Scientist: The surface this nanobody covers is a patchwork of short helices and loops, with hydrophobic side chains lying among acidic ones. The target is a PqqD family protein from Gammaproteobacteria incertae sedis, possibly just one domain of it: MKMDLDKTKYFFRIVPFNAEGEQISVIDVLENFSANELDAWLGTVVALADGQHTVQELFDHLGGHYEAGPPESFETTLGSVFDRLLEAEVIRLGDEQVELPEYLAVPFNLQERETAIESMVSDGYITQEHLTKH

The starting nanobody, numbered sequentially rather than by an antibody scheme, is: QVQLQESGGGLVQAGGSLRLSCAASGTIHSILYAGWYRQAPGKERELVASIYRKRSTKYADSVKGRFTISRDNAKNTVYLQMNSLKPEDTAVYYCAVLARESRFGYALFTYWGQGTQVTVSS

Modelled complex:
């Protein structure tokens, strides 16, 4: 089912991510911090989901990469990418800019894991119960 | 193209000080995060110090109180002030930067320097 995407909203990650070159992965904190590799379209949106830009700004930015203008399928393709990320709860939309905590803002593979996990627990992002059950 | 250049390494006596610099050139728009990492022969690379945004700093336990990370936004440069150096600080030091490149607007890319040798003699 296709959702109506409000492009005036800001979009932001709600899961940690890895960035190794151009390869973007999302981190499943409930599955022992396993990394799940994303295809290029999904990865691009996740990498750009810093809470500082609207969905429309993203569409304009990516569409601007096409010298002769974006192909006809551009809107549908990118809209579908957003639908999938929203449904999977990888990103969220909001009315205002969002300043992400470091563990969501910086690639997880650049951070010290135990320190990042401590911050997640302290912020209530995950509970100690979630950690001990895995 | 974005290039990172580390400098300031070298040979120093124990108890001495060095200041490492990591200068980002090219089309860098903004730096969100920077880290200094080090790797001694036969060991894994470890995070030494990081700075998130302007002031949120973190340090490895082995360097707390001796090393200070800082940044100069106008110069797109990150520094590591290393005081009270010990022989165990001997390593190749790398900087890594998570930054936006202006040609790509939003995209945050991770850039790594080539490394600078720090040798601390007893």
């Amino acid at each position: 089912m296709k959702m109506d995407l409000d492009k005036t909203k800001y979009f932001f990650r709600i899961v940690p991510f890895n960035a190794e070159g151009e390869q973007i992965s999302v981190i499943d904190v409930l599955e022992n911090f396993s990394a799940n590799e994303l295809d290029a379209w999904l990865g691009t949106v996740v990498a750009l989901a810093d809470g500082q830009h609207t969905v429309q700004e993203l569409f304009d930015h990516l569409g601007g990469h096409y010298e002769a203008g974006p192909p006809e399928s551009f809107e549908t393709t990118l809209g579908s990418v957003f639908d999938r990320l929203l449904e999977a709860e990888v990103i969220r939309l909001g009315d205002e800019q969002v300043e992400l905590p470091e563990y969501l803002a910086v690639p997880f593979n650049l951070q010290e894991r135990e320190t990042a996990i401590e911050s997640m627990v302290s912020d209530g992002y995950i509970t100690q119960e979630h950690l001990t059950k895995h | 193209q974005v290039q990172l250049q580390e400098s300031g390494g070298g040979l120093v006596q124990a108890g001495g000080s060095l200041r490492l610099s990591c200068a980002a050139s090219g089309t860098i728009h903004s730096i969100l995060y920077a880290g200094w990492y080090r790797q001694a022969p036969g060991k894994e690379r470890e995070l030494v110090a990081s700075i998130y945004r302007k002031r949120s700093t973190k340090y490895a336990d082995s360097v707390k109180g001796r090393f200070t990370i800082s940044r100069d936004n106008a110069k797109n440069t990150v520094y590591l002030q290393m005081n009270s150096l010990k022989p165990e600080d001997t390593a190749v030091y790398y900087c890594a930067v998570l930054a936006r490149e202006s040609r790509f607007g939003y995209a945050l890319f991770t850039y790594w320097g080539q490394g600078t040798q720090v040798t601390v003699s007893s």

Colleague: Every structure and outcome here is computed, not measured. Mutations are in the binder, and each design is compared with the best design so far, on which it is built.

Scientist: Binder Arg53 forms a salt bridge with target Glu99, Gly105 grazes target His61, and Tyr106 lies against target Leu48, His53, Glu57, Leu58 and His61. What do Arg53Gly, Gly105Ile and Tyr106Val do to the complex?

Colleague: They greatly weaken it in the prediction, leaving no reliable pose. Losing a charge pair and shrinking a broad contact could both contribute.

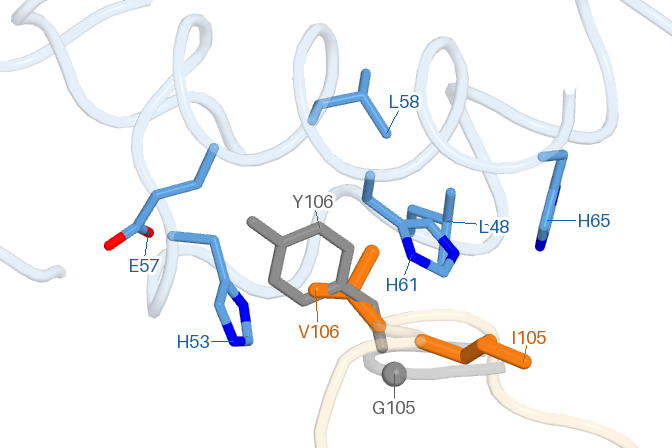
Tyr106Val and Gly105Ile near target Leu48, His53 and His61, with old side chains gray, new ones orange and target residues blue. The close-ups each come from a single predicted structure, whose polar contacts are dashed; a bond that most other predictions lack is treated as absent in the text.

Scientist: Binder Tyr52 hydrogen-bonds to the target's Leu100 backbone and rests on its Glu102, Ala105 and Val106. After Tyr52Trp and Arg53Asp, does binding go down?

Colleague: Yes, predicted binding falls steeply, with no dependable placement. Aspartate may repel target Glu99, and tryptophan may be too bulky.

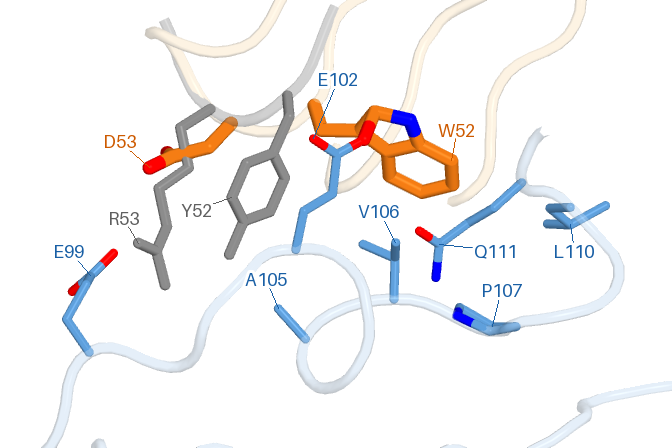
Tyr52Trp and Arg53Asp near target Glu99, Glu102 and Val106.

Scientist: Say what Tyr106Ile and Phe109Leu do to the interaction. Tyr106 has that broad contact, while Phe109 has no steady partner.

Colleague: They tighten the modelled interaction, and both carry forward. Ile106 meets target His53, Leu58 and His61; Leu109 stays clear. A compact hydrophobe apparently suffices at 106, though either mutation could supply the gain.

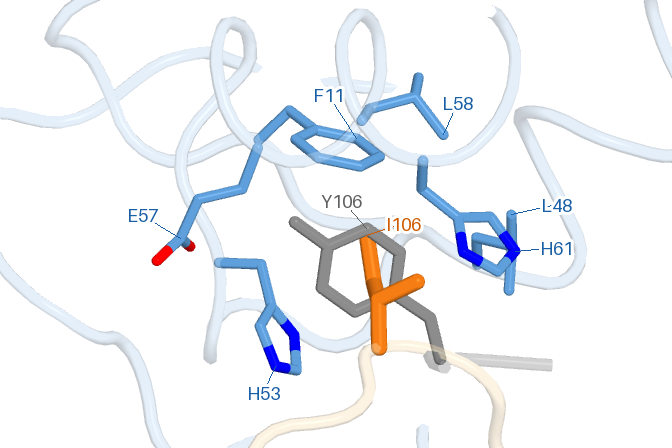
Tyr106Ile near target His53, Leu58 and His61.

Scientist: Does a design with Tyr52Leu and Ile106Met, replacing that isoleucine and the ring on target Ala105 and Val106, retain less affinity?

Colleague: Yes, far less is predicted, and its position is uncertain. Leucine lacks a flat face and methionine is more flexible; either might loosen the fit.

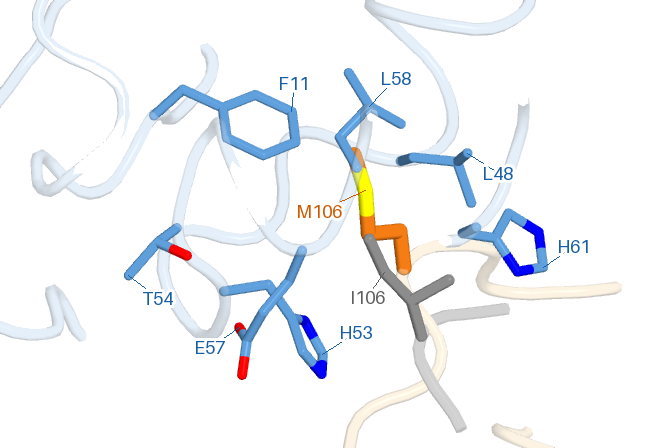
Ile106Met, overlaid on the earlier design's pose, near target His53, Leu58 and His61.

Scientist: Binder Tyr52 still bonds to the target backbone, Gly105 now brushes target His53, and Thr110 sits against target Leu110. Do Tyr52Phe, Gly105Leu and Thr110Trp improve or spoil binding?

Colleague: They badly spoil predicted binding, and no convincing pose emerges. The added bulk may crowd the interface, but the three effects are entangled.

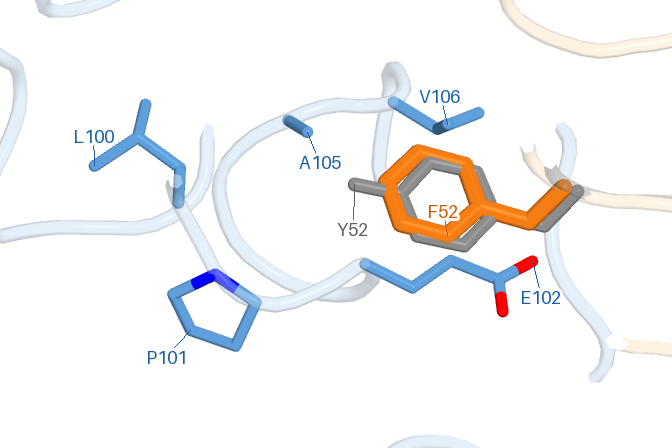
Tyr52Phe near target Leu100, Glu102, Ala105 and Val106.

Scientist: Binder Leu32 just reaches target Ala105. What does Leu32Met do to the complex's strength?

Colleague: It weakens it in the model. Met32 makes no steady contact, so leucine's branched shape may suit this edge better.

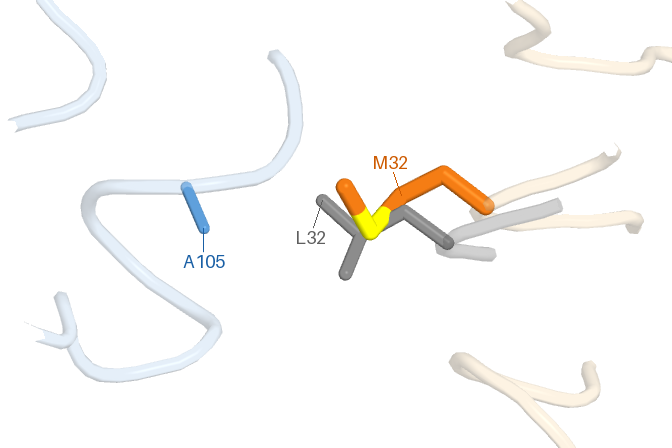
Leu32Met near target Ala105.

Scientist: Binder Arg100 forms a salt bridge with target Asp50, and Gly105 skims target His53. Does binding drop after Arg100Phe and Gly105Ala?

Colleague: Yes, it is predicted to drop sharply, with no trustworthy pose. Phenylalanine cannot pair with the acid, and alanine may restrict the loop.

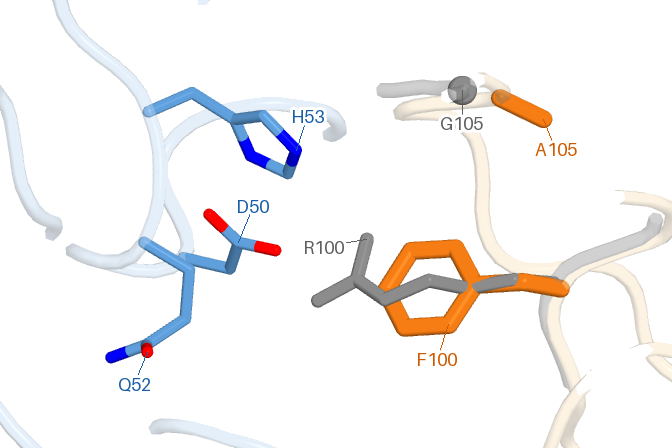
Arg100Phe and Gly105Ala near target Asp50, Gln52 and His53.

Scientist: Say what Leu32Met, Ser56Tyr and Leu98Ile do together. Leu32 grazes target Ala105, Ser56 grazes target Glu102, and Leu98 covers target Val106 and Pro107.

Colleague: They loosen the computed interaction greatly. Met32 reaches target Val106, Tyr56 brushes target Glu99, and Ile98 shifts to target Pro107 and Leu110. Binder Lys58 gains packing on target Glu102, but binder Tyr33 loses target Leu110 and binder Leu47 loses target Glu112, suggesting the nanobody sits differently.

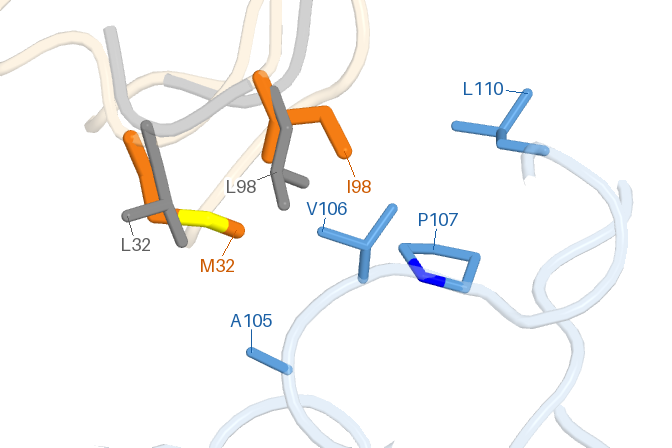
Leu98Ile and Leu32Met near target Val106, Pro107 and Leu110.

Scientist: Binder Tyr33 contacts target Val106 and Leu110, hydrogen-bonding to the latter's backbone. Leu108 lightly touches target Leu48 and Asp50. Do Tyr33Gly and Leu108Phe leave less affinity?

Colleague: Yes, much less is expected, and the placement becomes unreliable. Removing the ring probably leaves a hole, though Phe108 may contribute.

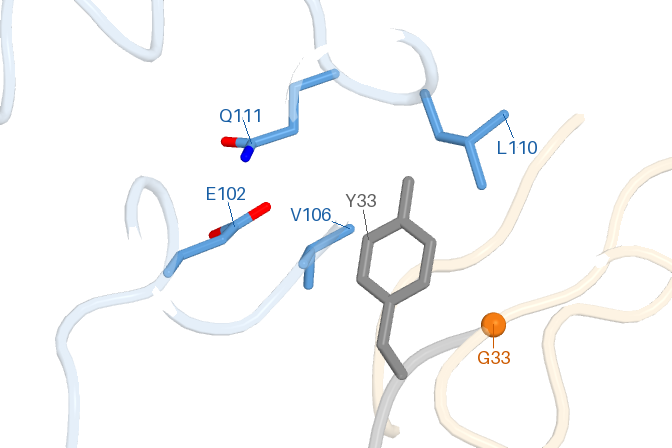
Tyr33Gly near target Glu102, Val106 and Leu110.

Scientist: Does Tyr52Phe alone, removing the hydroxyl from the residue that bonds to target Leu100, improve or spoil binding?

Colleague: It improves predicted binding and is kept. Phe52 loses the hydrogen bond but still rests on target Glu102, Ala105 and Val106. Perhaps that bond never repaid the cost of stripping water from the hydroxyl. The earlier triple's setback therefore probably involves its other mutations.

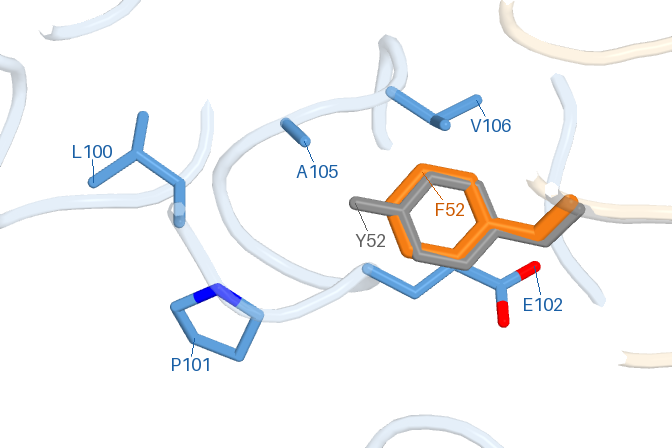
Tyr52Phe near target Leu100, Glu102, Ala105 and Val106.

Scientist: What does Leu32Arg do to the complex, replacing the light contact with target Ala105?

Colleague: It weakens it, by prediction. Arg32 only grazes target Gln52 and finds no salt bridge. Like methionine, it may be too long and flexible here.

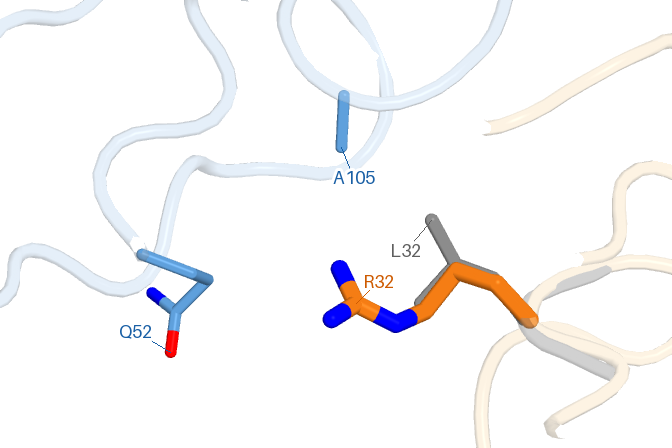
Leu32Arg near target Gln52 and Ala105.

Scientist: Binder Arg53 pairs with target Glu99 and now hydrogen-bonds to the target's Leu100 backbone. Does binding go down after Arg53Tyr?

Colleague: Yes, modelled binding plunges, without a credible pose. This lone mutation suggests the positive charge and reach matter, consistent with the glycine and aspartate designs.

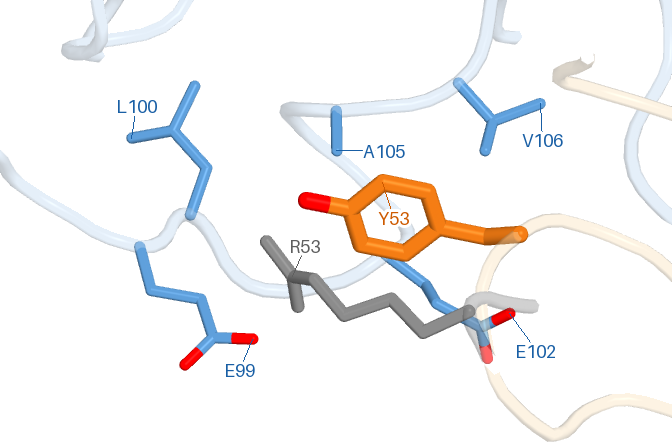
Arg53Tyr near target Glu99, Leu100 and Glu102.

Scientist: Binder Ala107 makes glancing contact with target Leu48. Say what Ala107Pro does.

Colleague: It loosens the predicted interaction greatly. Proline keeps that contact, while binder Leu47 loses target Gln111. The contacts hardly explain so large a fall; proline may strain the loop.

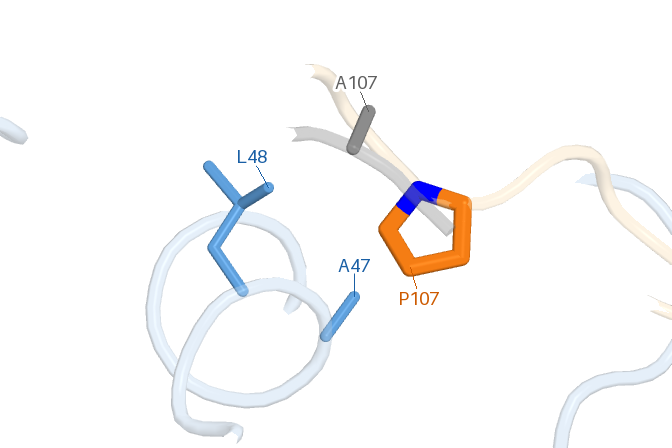
Ala107Pro near target Ala47 and Leu48.

Scientist: Binder Phe52 covers target Glu102, Ala105 and Val106, and Leu108 brushes target Asp50. With Phe52Asn and Leu108Ser, is less affinity retained?

Colleague: Yes, far less in the prediction, with no clear pose. Both trade hydrophobes for small polar groups, plausibly costing packing.

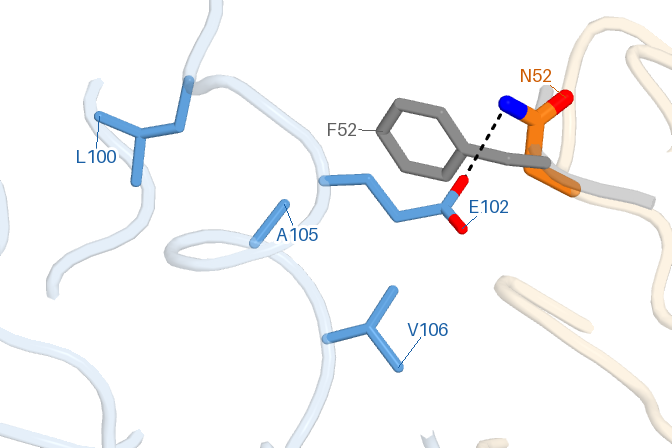
Phe52Asn near target Glu102, Ala105 and Val106.

Scientist: Binder Tyr33 holds target Val106 and Leu110, Leu98 lies on target Val106 and Pro107, and Phe104 has no steady contact. Do Tyr33Phe, Leu98Tyr and Phe104Leu improve or spoil binding?

Colleague: They improve computed binding, and all three stay. Phe33 drops the backbone hydrogen bond, keeps its packing and adds target Glu102. Tyr98 keeps leucine's partners, and Leu104 grazes target His61. Binder Leu32 settles onto target Ala105, while Ile106 loses target Leu58. The rings may cover the hydrophobic patch better, but no single mutation earns the credit.

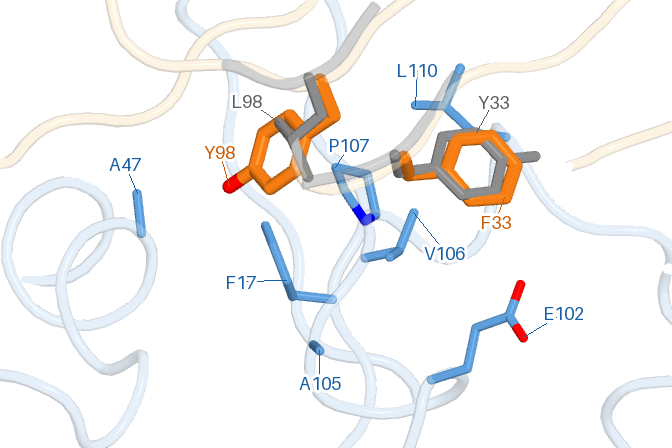
Leu98Tyr and Tyr33Phe near target Val106, Pro107 and Leu110.

Scientist: Binder Leu32 rests on target Ala105, Ser56 skims target Glu102, and Thr110 meets target Leu110. What do Leu32Pro, Ser56Phe and Thr110His do to the complex?

Colleague: They are predicted to weaken it severely, leaving the pose uncertain. Proline could distort CDR1, and either new ring could crowd the interface.

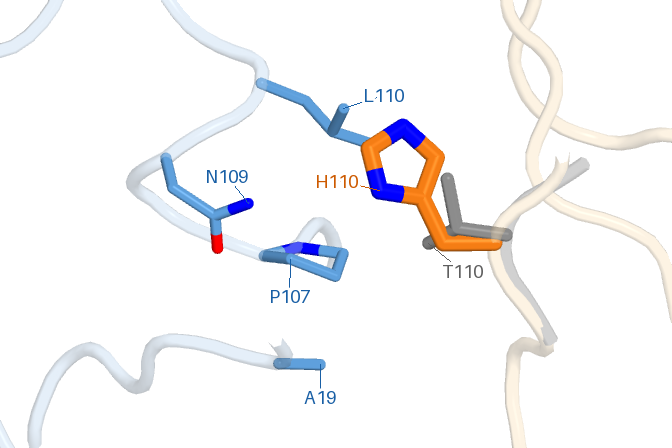
Thr110His, overlaid on the earlier design's pose, near target Pro107, Asn109 and Leu110.

Scientist: Binder Tyr98 lies on target Val106 and Pro107, and Gly105 just touches target His61. Does binding fall after Tyr98Phe and Gly105Leu?

Colleague: Yes, predicted binding falls, so neither is kept. Phe98 adds target Phe17 and Leu105 presses on target His61, so contacts don't explain the loss. The loop may prefer glycine, or the hydroxyl may help.

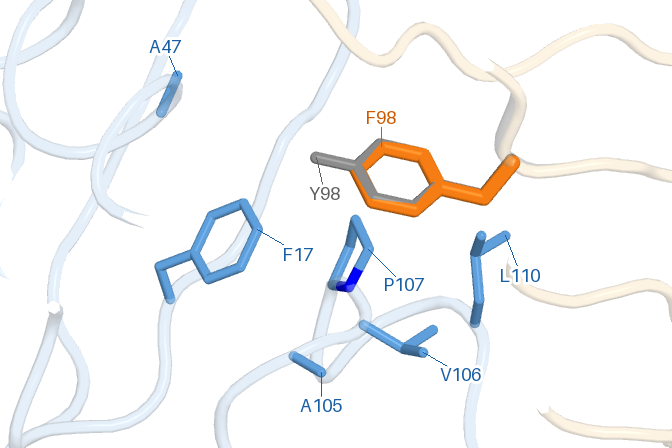
Tyr98Phe near target Phe17, Val106 and Pro107.

Scientist: Which design is best overall?

Colleague: The one carrying Tyr33Phe, Tyr52Phe, Leu98Tyr, Phe104Leu, Tyr106Ile and Phe109Leu, predicted to bind far better than the start, with a confidently modelled interface: QVQLQESGGGLVQAGGSLRLSCAASGTIHSILFAGWYRQAPGKERELVASIFRKRSTKYADSVKGRFTISRDNAKNTVYLQMNSLKPEDTAVYYCAVYARESRLGIALLTYWGQGTQVTVSS

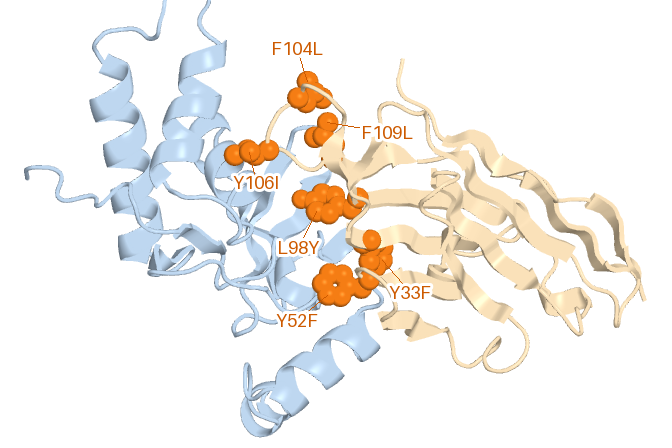
The final complex, target pale blue and binder pale orange, with side chains that differ from the start as orange spheres.

Scientist: What does this target want from a binder?

Colleague: The predictions favor aromatic rings at binder positions 33, 52 and 98 around target Val106, with phenylalanine at the first two. Leu32 suits target Ala105, and the compact Ile106 fits target Leu48, His53 and His61. Binder Tyr37, Thr110 and Trp112 surround target Leu110.

They also favor positive charges facing the target's acids: binder Arg53 with Glu99, Lys58 with Glu102, and Arg100 with Asp50. They disfavor replacing Arg53, lengthening Leu32 or putting proline at 107. Less certainly, since those mutations come in combinations, they argue against losing Arg100 or the rings at 33 and 52, and against enlarging Ser56, Gly105 or Thr110.